Nanobody Loop Replacements Against a DUF3263 Domain-Containing Protein

The surface that this binder covers is a mix of charged and greasy ground, formed by helices and the loops beside them. It belongs to a DUF3263 domain-containing protein from Microbacteriaceae, and the binder is a nanobody, which reaches it with its three variable loops, CDR1, CDR2 and CDR3. The structures and binding effects described here are all computed predictions; none has been measured.

Target sequence: MVAQPQYSSSPGDDLPEREQRILAFERQWWRHVGAKEDAIRSEFGLSAARYYQLLNAVIDLPAAVRHDPMLVRRLLRARDARTSARAAREFRTLPHDQESND

Starting nanobody: QVQLQESGGGLVQAGGSLRLSCKASGITLSRYVTTWYRQAPGKERELVALISAFDDTNTVDSVKGRFTISRDNVQNTVYLEMNNLKPEDTAVYYCNAPRKALGLNYWGQGTQVTVSS

A model of the two together, with the target as the first chain:
């Protein structure tokens, strides 16, 4: 009888451990943003801004969708909602402000 | 069975260099945060440098440009390269490897760095 390794090192087929830890961290329900940001610092040694930059990159990976499709889809929807809200605010401030400041 | 062992400290003249090592056994340092702290006599322990779970490095302003943190995943060792040392860098240097998800926080015993003028 031959025991098989559980993982293979195929590109795109296997989400790296570090990125899996990002997704596992997101599975936790966080009641307060301050508590989450403290946990980000202690768990990863990252600023909140750097962490979310990495999270945004992770959820765009095909391997992340294969790893946890329900979580990744939820995170993509949350990003889309934030992007839509930001775009609405920028529309109200009018793009000509950027052009007139030149 | 987890152990962090610092080494590489000693007595050095101002302007000199040292390389501290933090070798881990029983835990893996790659892809996790590891931090160097130091404690001078009569002072509180202070953060010096960290390497993040994603290999970003940070140093405090007082050592910026002089100290560099790095990691060797094969040797399971984190380094602190210290250049242009000053008498105010004199302290015991500690390696810290928190594993907060497990409720654990590992520390080494420290290595003395003494910088003479």
């Amino acid at each position: 009888m031959v025991a098989q390794p559980q993982y293979s090192s195929s590109p795109g087929d296997d989400l790296p451990e570090r990125e899996q830890r990002i997704l596992a961290f997101e599975r936790q329900w966080w009641r307060h943003v301050g508590a989450k940001e403290d946990a980000i610092r202690s768990e990863f040694g990252l600023s909140a801004a750097r962490y979310y930059q990495l999270l945004n990159a992770v959820i765009d990976l095909p391997a992340a969708v294969r790893h946890d499709p329900m979580l990744v889809r939820r995170l993509l929807r949350a990003r889309d909602a934030r992007t839509s809200a930001r775009a609405a605010r920028e529309f109200r401030t009018l793009p000509h402000d950027q052009e007139s400041n030149d | 069975q987890v152990q962090l062992q610092e080494s590489g400290g000693g007595l050095v003249q101002a302007g000199g260099s040292l390389r501290l090592s933090c070798k881990a056994s029983g835990i893996t340092l790659s892809r996790y945060v590891t931090t160097w702290y130091r404690q001078a006599p009569g002072k509180e322990r202070e953060l010096v440098a960290l390497i993040s779970a994603f290999d970003d490095t940070n140093t405090v302003d007082s050592v910026k440009g002089r100290f560099t943190i790095s990691r060797d995943n094969v040797q399971n060792t984190v380094y602190l390269e210290m250049n242009n040392l000053k008498p105010e860098d004199t302290a015991v240097y500690y390696c810290n490897a928190p594993r907060k998800a497990l409720g654990l926080n590992y520390w080494g015993q420290g290595t003395q760095v003494t910088v003479s003028s």

Residues are numbered sequentially along each chain. On the target, Glu17, Arg18, Arg21 and Arg50 supply charge, while Ile22, Phe44, Leu46 and Leu54 supply nonpolar surface. In the starting model, the binder's Arg31 (CDR1) forms a salt bridge with Glu17. In CDR2, Asp55 and Asp56 pair with Arg18 and Arg50, and Phe54 sits against Arg18, Ile22 and Leu54. Each mutant below is compared with the parent sequence, meaning the best design so far.

1. Problem: What happens when alanine 53 to serine, in CDR2, is combined with lysine 100 to arginine and alanine 101 to aspartate, both in CDR3? Solution: The mutant is predicted to be strongly damaging, so the parent sequence stays. Ala53 had packed against target Phe44 and shared a backbone-to-backbone hydrogen bond with it, while Lys100 and Ala101 only grazed Ser42 and Glu43. With the replacements, the model finds no dependable bound arrangement. Aspartate 101 may be repelled by the like charge of Glu43, but the three changes cannot be separated.

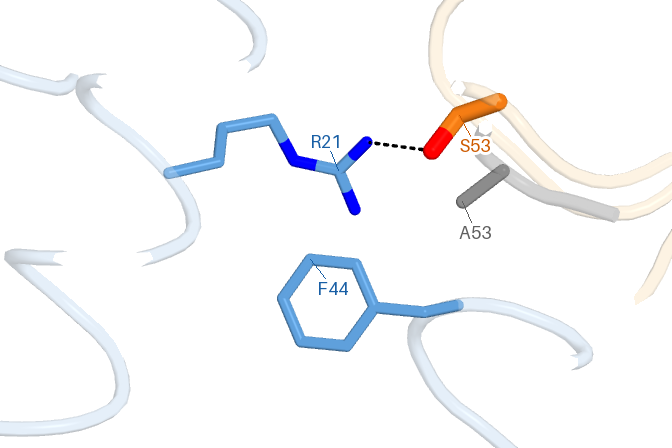
Close-up of alanine 53 to serine, with the old side chain in gray, the new one in orange and target residues Arg21 and Phe44 in blue. Here and below, any dashes link polar atoms that lie close in one sampled model; only those that persist from model to model count as bonds in the text.

2. Problem: How does the nanobody respond to tyrosine 32 to arginine in CDR1 together with serine 52 to asparagine in CDR2? Solution: This mutant is much less likely to bind, by the model, and the parent sequence is kept. Tyr32 had rested on target Arg21, and Ser52 on Gly45 and Leu46; neither contact survives in a trustworthy pose. Arginine 32 would bring positive charge towards Arg21, a possible source of repulsion, though asparagine 52 may share the blame.

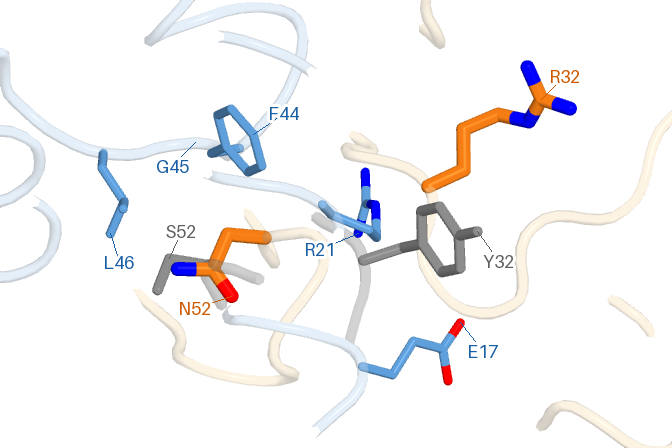
Close-up of serine 52 to asparagine and tyrosine 32 to arginine, with target residues Glu17, Arg21, Phe44, Gly45 and Leu46.

3. Problem: What does alanine 53 to valine do in CDR2, as a single replacement? Solution: It is predicted to be advantageous, and valine 53 joins the parent sequence. The backbone hydrogen bond with target Phe44 remains, as does the packing there. Valine also packs against Arg18, and its backbone now hydrogen-bonds to that residue. The larger nonpolar side chain probably covers more of the surface than alanine did. Elsewhere, Tyr32 loses its contact with Arg21.

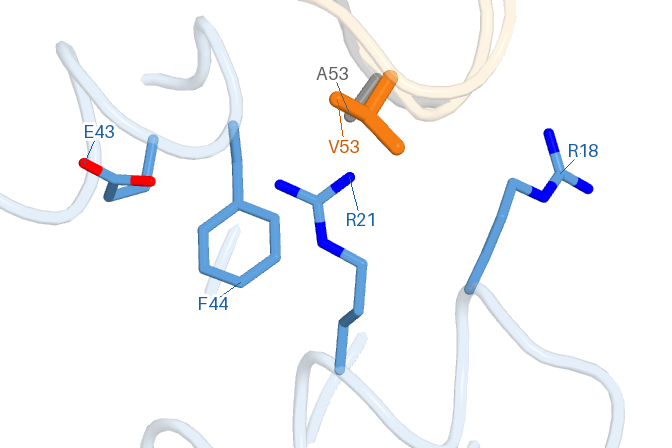
Close-up of alanine 53 to valine, with target residues Arg18, Arg21, Glu43 and Phe44.

4. Problem: Can threonine stand in for the aromatic residue at the tip of CDR2, in phenylalanine 54 to threonine? Solution: The replacement is predicted to be severely damaging and is not carried forward. Phe54 had lain against target Arg18, Ile22 and Leu54, and with threonine the model loses confidence in the whole complex. Threonine is smaller and more polar, so it likely fills this nonpolar site poorly.

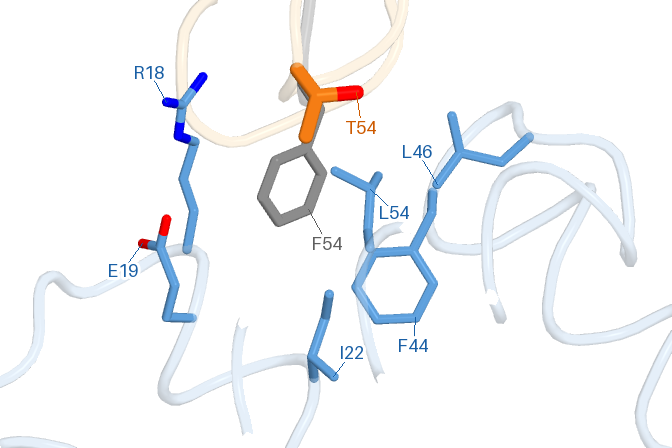
Close-up of phenylalanine 54 to threonine, laid onto the parent's pose, with target residues Arg18, Glu19, Ile22, Phe44, Leu46 and Leu54.

5. Problem: Is the acid at CDR2 position 55 sensitive to length, as tested by aspartate 55 to glutamate? Solution: By the model, the mutant is far less likely to bind, and aspartate stays. Asp55 had formed a salt bridge with target Arg18; glutamate hardly reaches that arginine at all. The charge is unchanged, so the extra length of the side chain is the likely trouble.

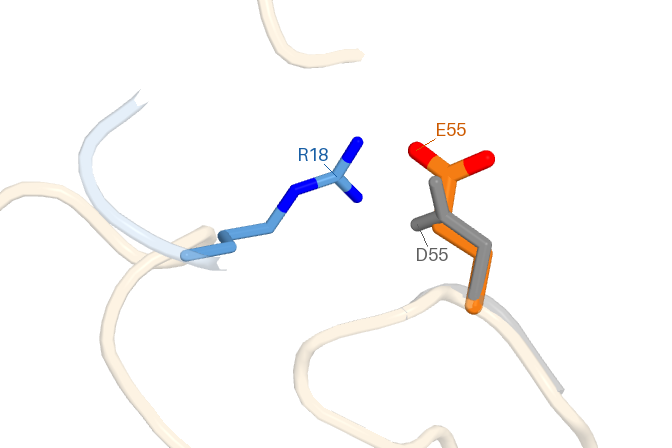
Close-up of aspartate 55 to glutamate, with target residue Arg18.

6. Problem: What follows from valine 33 to threonine in CDR1, valine 53 to glutamine in CDR2 and alanine 101 to lysine in CDR3, made together? Solution: A large loss is predicted, and the parent sequence is unchanged. Val33 had packed on target Phe44 and Gly45, Val53 on Arg18 and Phe44, and Ala101 had touched Glu43 and hydrogen-bonded to it through its backbone. None of this is reliably modelled afterwards. Putting polar side chains at 33 and 53 may weaken the nonpolar contacts, but the trial does not show which replacement matters most.

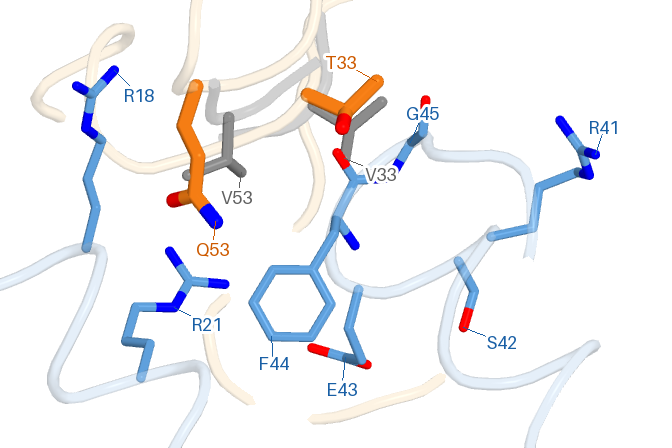
Close-up of valine 53 to glutamine and valine 33 to threonine, laid onto the parent's pose, with target residues Arg18, Arg21, Arg41, Ser42, Glu43, Phe44 and Gly45.

7. Problem: How much change can neighbouring CDR2 positions take, given serine 52 to alanine, phenylalanine 54 to proline and aspartate 55 to serine? Solution: The combination is predicted to be highly damaging, so it is set aside. Before it, Ser52 met target Gly45 and Leu46, Phe54 covered Arg18, Ile22 and Leu54, and Asp55 held its salt bridge with Arg18. No convincing complex remains. Serine 55 has no charge to offer Arg18, which may be part of the reason.

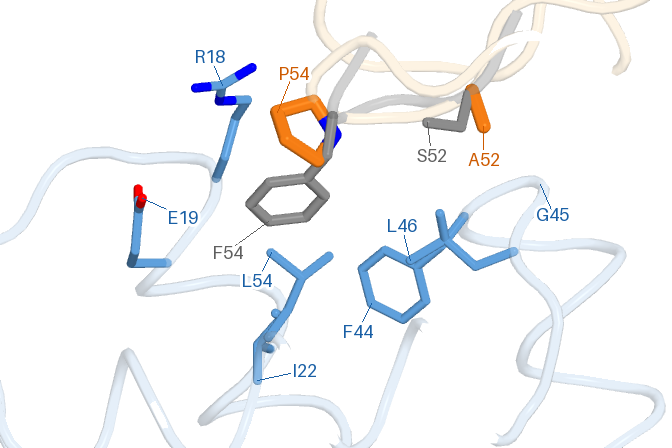
Close-up of phenylalanine 54 to proline and serine 52 to alanine, laid onto the parent's pose, with target residues Arg18, Glu19, Ile22, Phe44, Gly45, Leu46 and Leu54.

8. Problem: What is the joint effect of arginine 31 to lysine in CDR1 with proline 98 to leucine and alanine 101 to serine in CDR3? Solution: The mutant is more likely to bind, by the model, and all three replacements enter the parent sequence. Lysine 31 keeps the salt bridge with target Glu17 and the backbone hydrogen bond to Arg21, but not the packing on Glu17. Leucine 98 touches Ser42, where proline had no lasting contact. Serine 101 keeps the backbone hydrogen bond to Glu43 and adds another, plausibly because its side chain is polar. No single change can claim the gain.

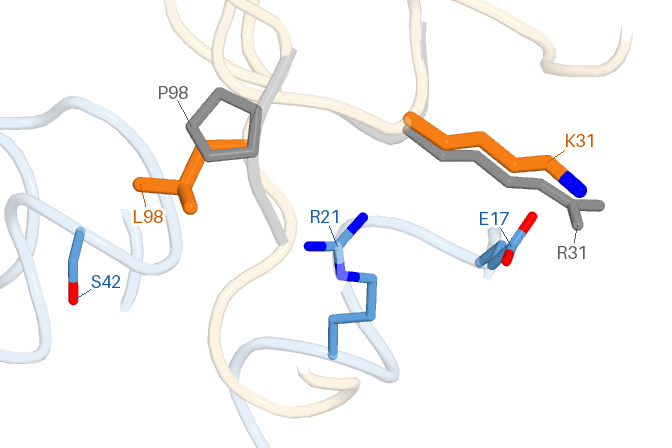
Close-up of arginine 31 to lysine and proline 98 to leucine, with target residues Glu17, Arg21 and Ser42.

9. Problem: Does valine 53 to proline suit the same place in CDR2? Solution: It is predicted to be tolerated, with no clear change, so valine is retained. The backbone hydrogen bond to target Arg18 persists, but the one with Phe44 goes, along with valine's packing on Arg18, Arg21 and Phe44. Nearby, Ser52 gains a hydrogen bond to the backbone of Phe44, and Phe54 packs on Phe44. These gains may offset the losses.

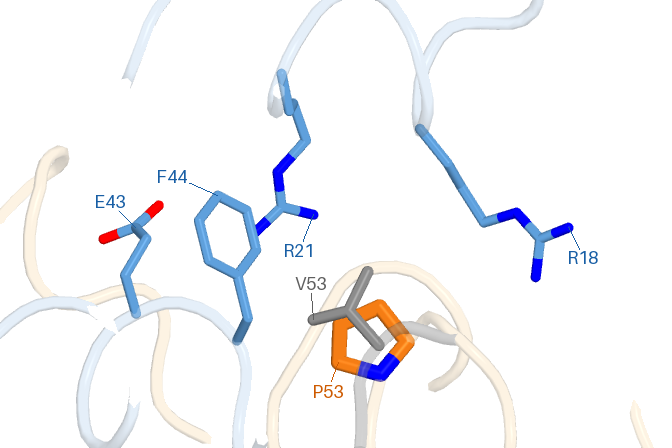
Close-up of valine 53 to proline, with target residues Arg18, Arg21, Glu43 and Phe44.

10. Problem: What do lysine 31 to arginine in CDR1 and arginine 99 to phenylalanine in CDR3 do as a pair? Solution: The pair is predicted to be advantageous, and both replacements are carried forward. Arginine 31 keeps the salt bridge with target Glu17 and the backbone hydrogen bond to Arg21, and packs on Glu17 again. Arg99 had placed positive charge near Arg21; phenylalanine packs on that residue instead. Relief of like-charge repulsion may contribute, though the two effects are not isolated.

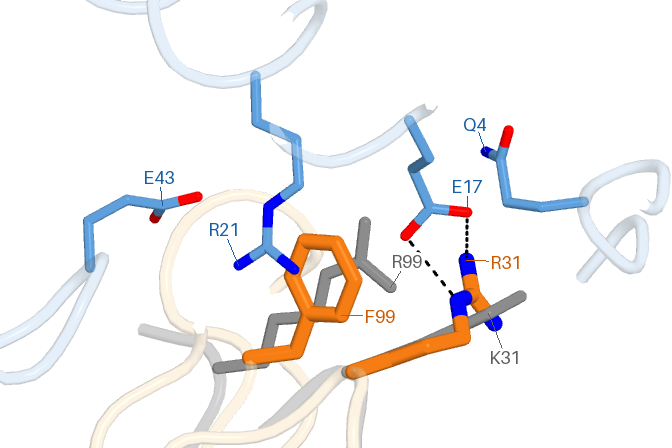
Close-up of lysine 31 to arginine and arginine 99 to phenylalanine, with target residues Gln4, Glu17, Arg21 and Glu43.

11. Problem: How do valine 53 to glycine and aspartate 56 to serine, in CDR2, fare with leucine 98 to aspartate in CDR3? Solution: Together they are predicted to be profoundly damaging, and the parent sequence stands. Val53 had packed on target Arg18, Arg21 and Phe44. Asp56 had paired with Arg50 and touched Leu46, while Leu98 made only slight contact with Ser42. The model cannot place the mutant securely. Loss of the negative charge facing Arg50 is one plausible cause among three changes.

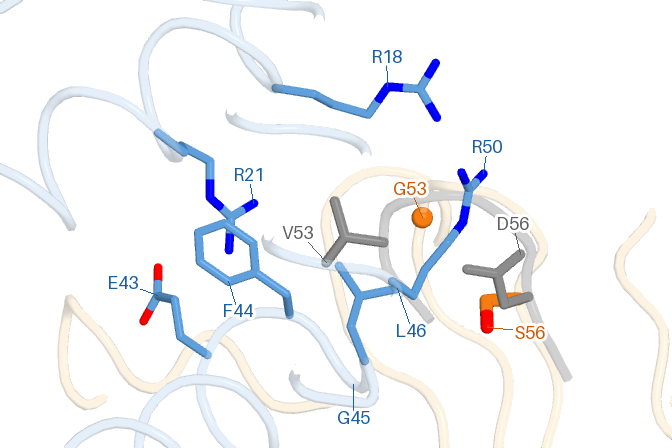
Close-up of valine 53 to glycine and aspartate 56 to serine, laid onto the parent's pose, with target residues Arg18, Arg21, Glu43, Phe44, Gly45, Leu46 and Arg50.

12. Problem: What if phenylalanine 54 to aspartate and aspartate 56 to glutamine, in CDR2, are joined by leucine 102 to proline in CDR3? Solution: Binding is much less likely, by the model, and nothing is carried forward. Phe54 had spanned target Arg18, Ile22, Phe44, Leu46 and Leu54, Asp56 had paired with Arg50, and Leu102 had brushed Met1. The bound pose becomes unreliable. A charged aspartate is probably ill suited to the nonpolar ground under position 54, but the other replacements may also harm.

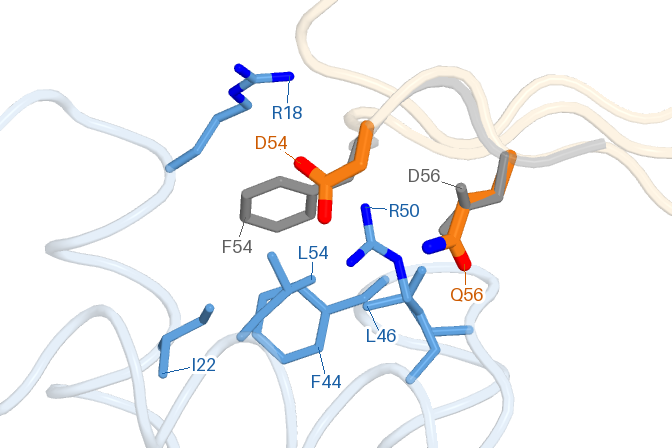
Close-up of phenylalanine 54 to aspartate and aspartate 56 to glutamine, laid onto the parent's pose, with target residues Arg18, Ile22, Phe44, Leu46, Arg50 and Leu54.

13. Problem: What does lysine 100 to arginine do in CDR3 by itself? Solution: The change is predicted to be tolerated, with binding about the same, and lysine remains in the parent sequence. Lys100 packs on target Ser42. Arginine packs on Ala39, Ser42 and Glu43, hydrogen-bonds to Ser42 and forms a salt bridge with Glu43. The contacts do not explain why these additions bring no predicted gain.

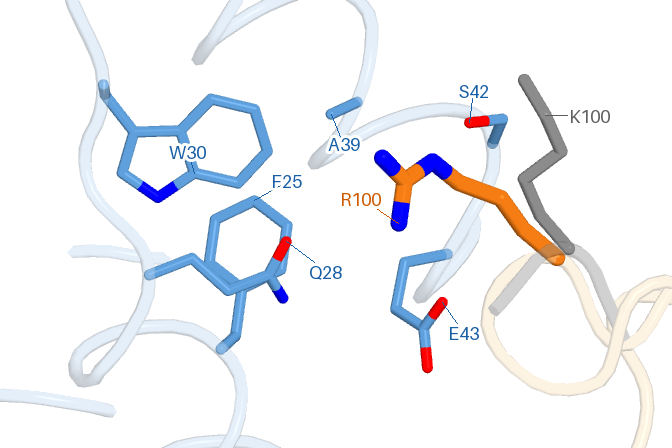
Close-up of lysine 100 to arginine, with target residues Phe25, Gln28, Trp30, Ala39, Ser42 and Glu43.

14. Problem: Will a branched, nonpolar side chain serve in CDR2, through phenylalanine 54 to isoleucine? Solution: The mutant is predicted to be plainly damaging, so phenylalanine stays. Isoleucine still meets target Arg18, Leu46 and Leu54 and also touches Arg50, but contact with Ile22 and Phe44 is lost. Val53 also gives up its backbone hydrogen bond to Arg18. Isoleucine is nonpolar yet lacks an aromatic ring, which probably limits its coverage.

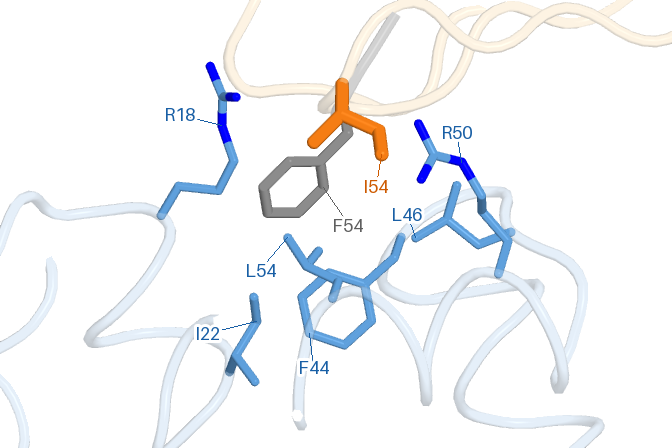
Close-up of phenylalanine 54 to isoleucine, with target residues Arg18, Ile22, Phe44, Leu46, Arg50 and Leu54.

15. Problem: And how does leucine compare, in phenylalanine 54 to leucine? Solution: A heavy loss is predicted, and the parent sequence is kept. Leucine holds only target Arg18 and Leu46 of the five residues that Phe54 touched. Around it, Val53 no longer packs on Arg18 or Arg21, and Asp55 loses its salt bridge with Arg18. Greasiness without the aromatic ring again seems insufficient.

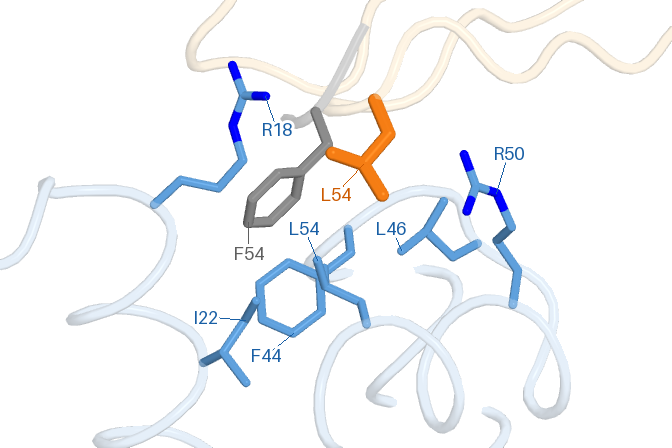
Close-up of phenylalanine 54 to leucine, with target residues Arg18, Ile22, Phe44, Leu46, Arg50 and Leu54.

16. Problem: What becomes of CDR1 when arginine 31 to leucine is paired with valine 33 to histidine? Solution: The pair is predicted to be extremely damaging and is not adopted. Arg31 had bridged to target Glu17 and hydrogen-bonded to Arg21 through its backbone, while Val33 had packed on Phe44 and Gly45. The model offers no firm pose for the mutant. Leucine cannot supply the positive charge that faces Glu17, a likely factor, though histidine 33 may matter too.

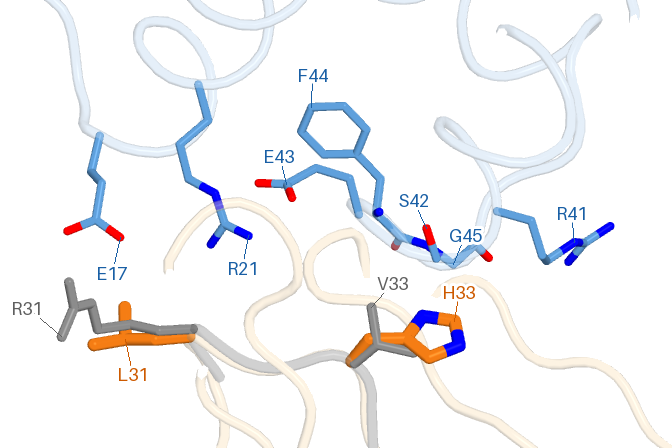
Close-up of arginine 31 to leucine and valine 33 to histidine, laid onto the parent's pose, with target residues Glu17, Arg21, Arg41, Ser42, Glu43, Phe44 and Gly45.

The best design overall is the mutant from trial 10, predicted to bind far better than the starting nanobody. It differs from the start by valine 53, leucine 98, phenylalanine 99 and serine 101; position 31 is arginine, as it was at first.

Final nanobody: QVQLQESGGGLVQAGGSLRLSCKASGITLSRYVTTWYRQAPGKERELVALISVFDDTNTVDSVKGRFTISRDNVQNTVYLEMNNLKPEDTAVYYCNALFKSLGLNYWGQGTQVTVSS

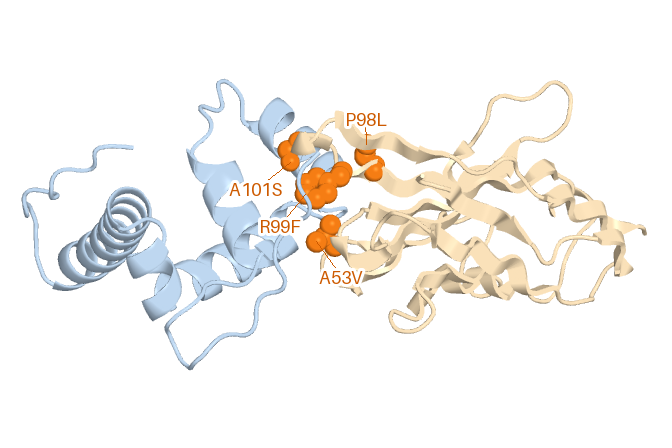
The whole final complex, with the target in pale blue, the binder in pale orange and the side chains that differ from the start as orange spheres.

What this target wants from a binder, as far as the predictions show, is an aromatic anchor flanked by well-placed charge. The clearest evidence is at position 54, where phenylalanine is favored and threonine, isoleucine and leucine each do worse alone. Position 55 favors aspartate opposite Arg18; even glutamate is predicted to fail. Position 53 favors a compact nonpolar side chain: valine improves on alanine, and proline is tolerated.

Other lessons are less certain, because the edits came together. The predictions favor positive charge at 31 facing Glu17, aspartate at 56 facing Arg50, and valine at 33 against Phe44 and Gly45. In CDR3, phenylalanine 99 and serine 101 appear only in improved combinations, while lysine and arginine at 100 look interchangeable. What to avoid, on this evidence, is shrinking or charging the aromatic anchor, stripping the acids that face Arg18 and Arg50, and adding positive charge beside Arg21.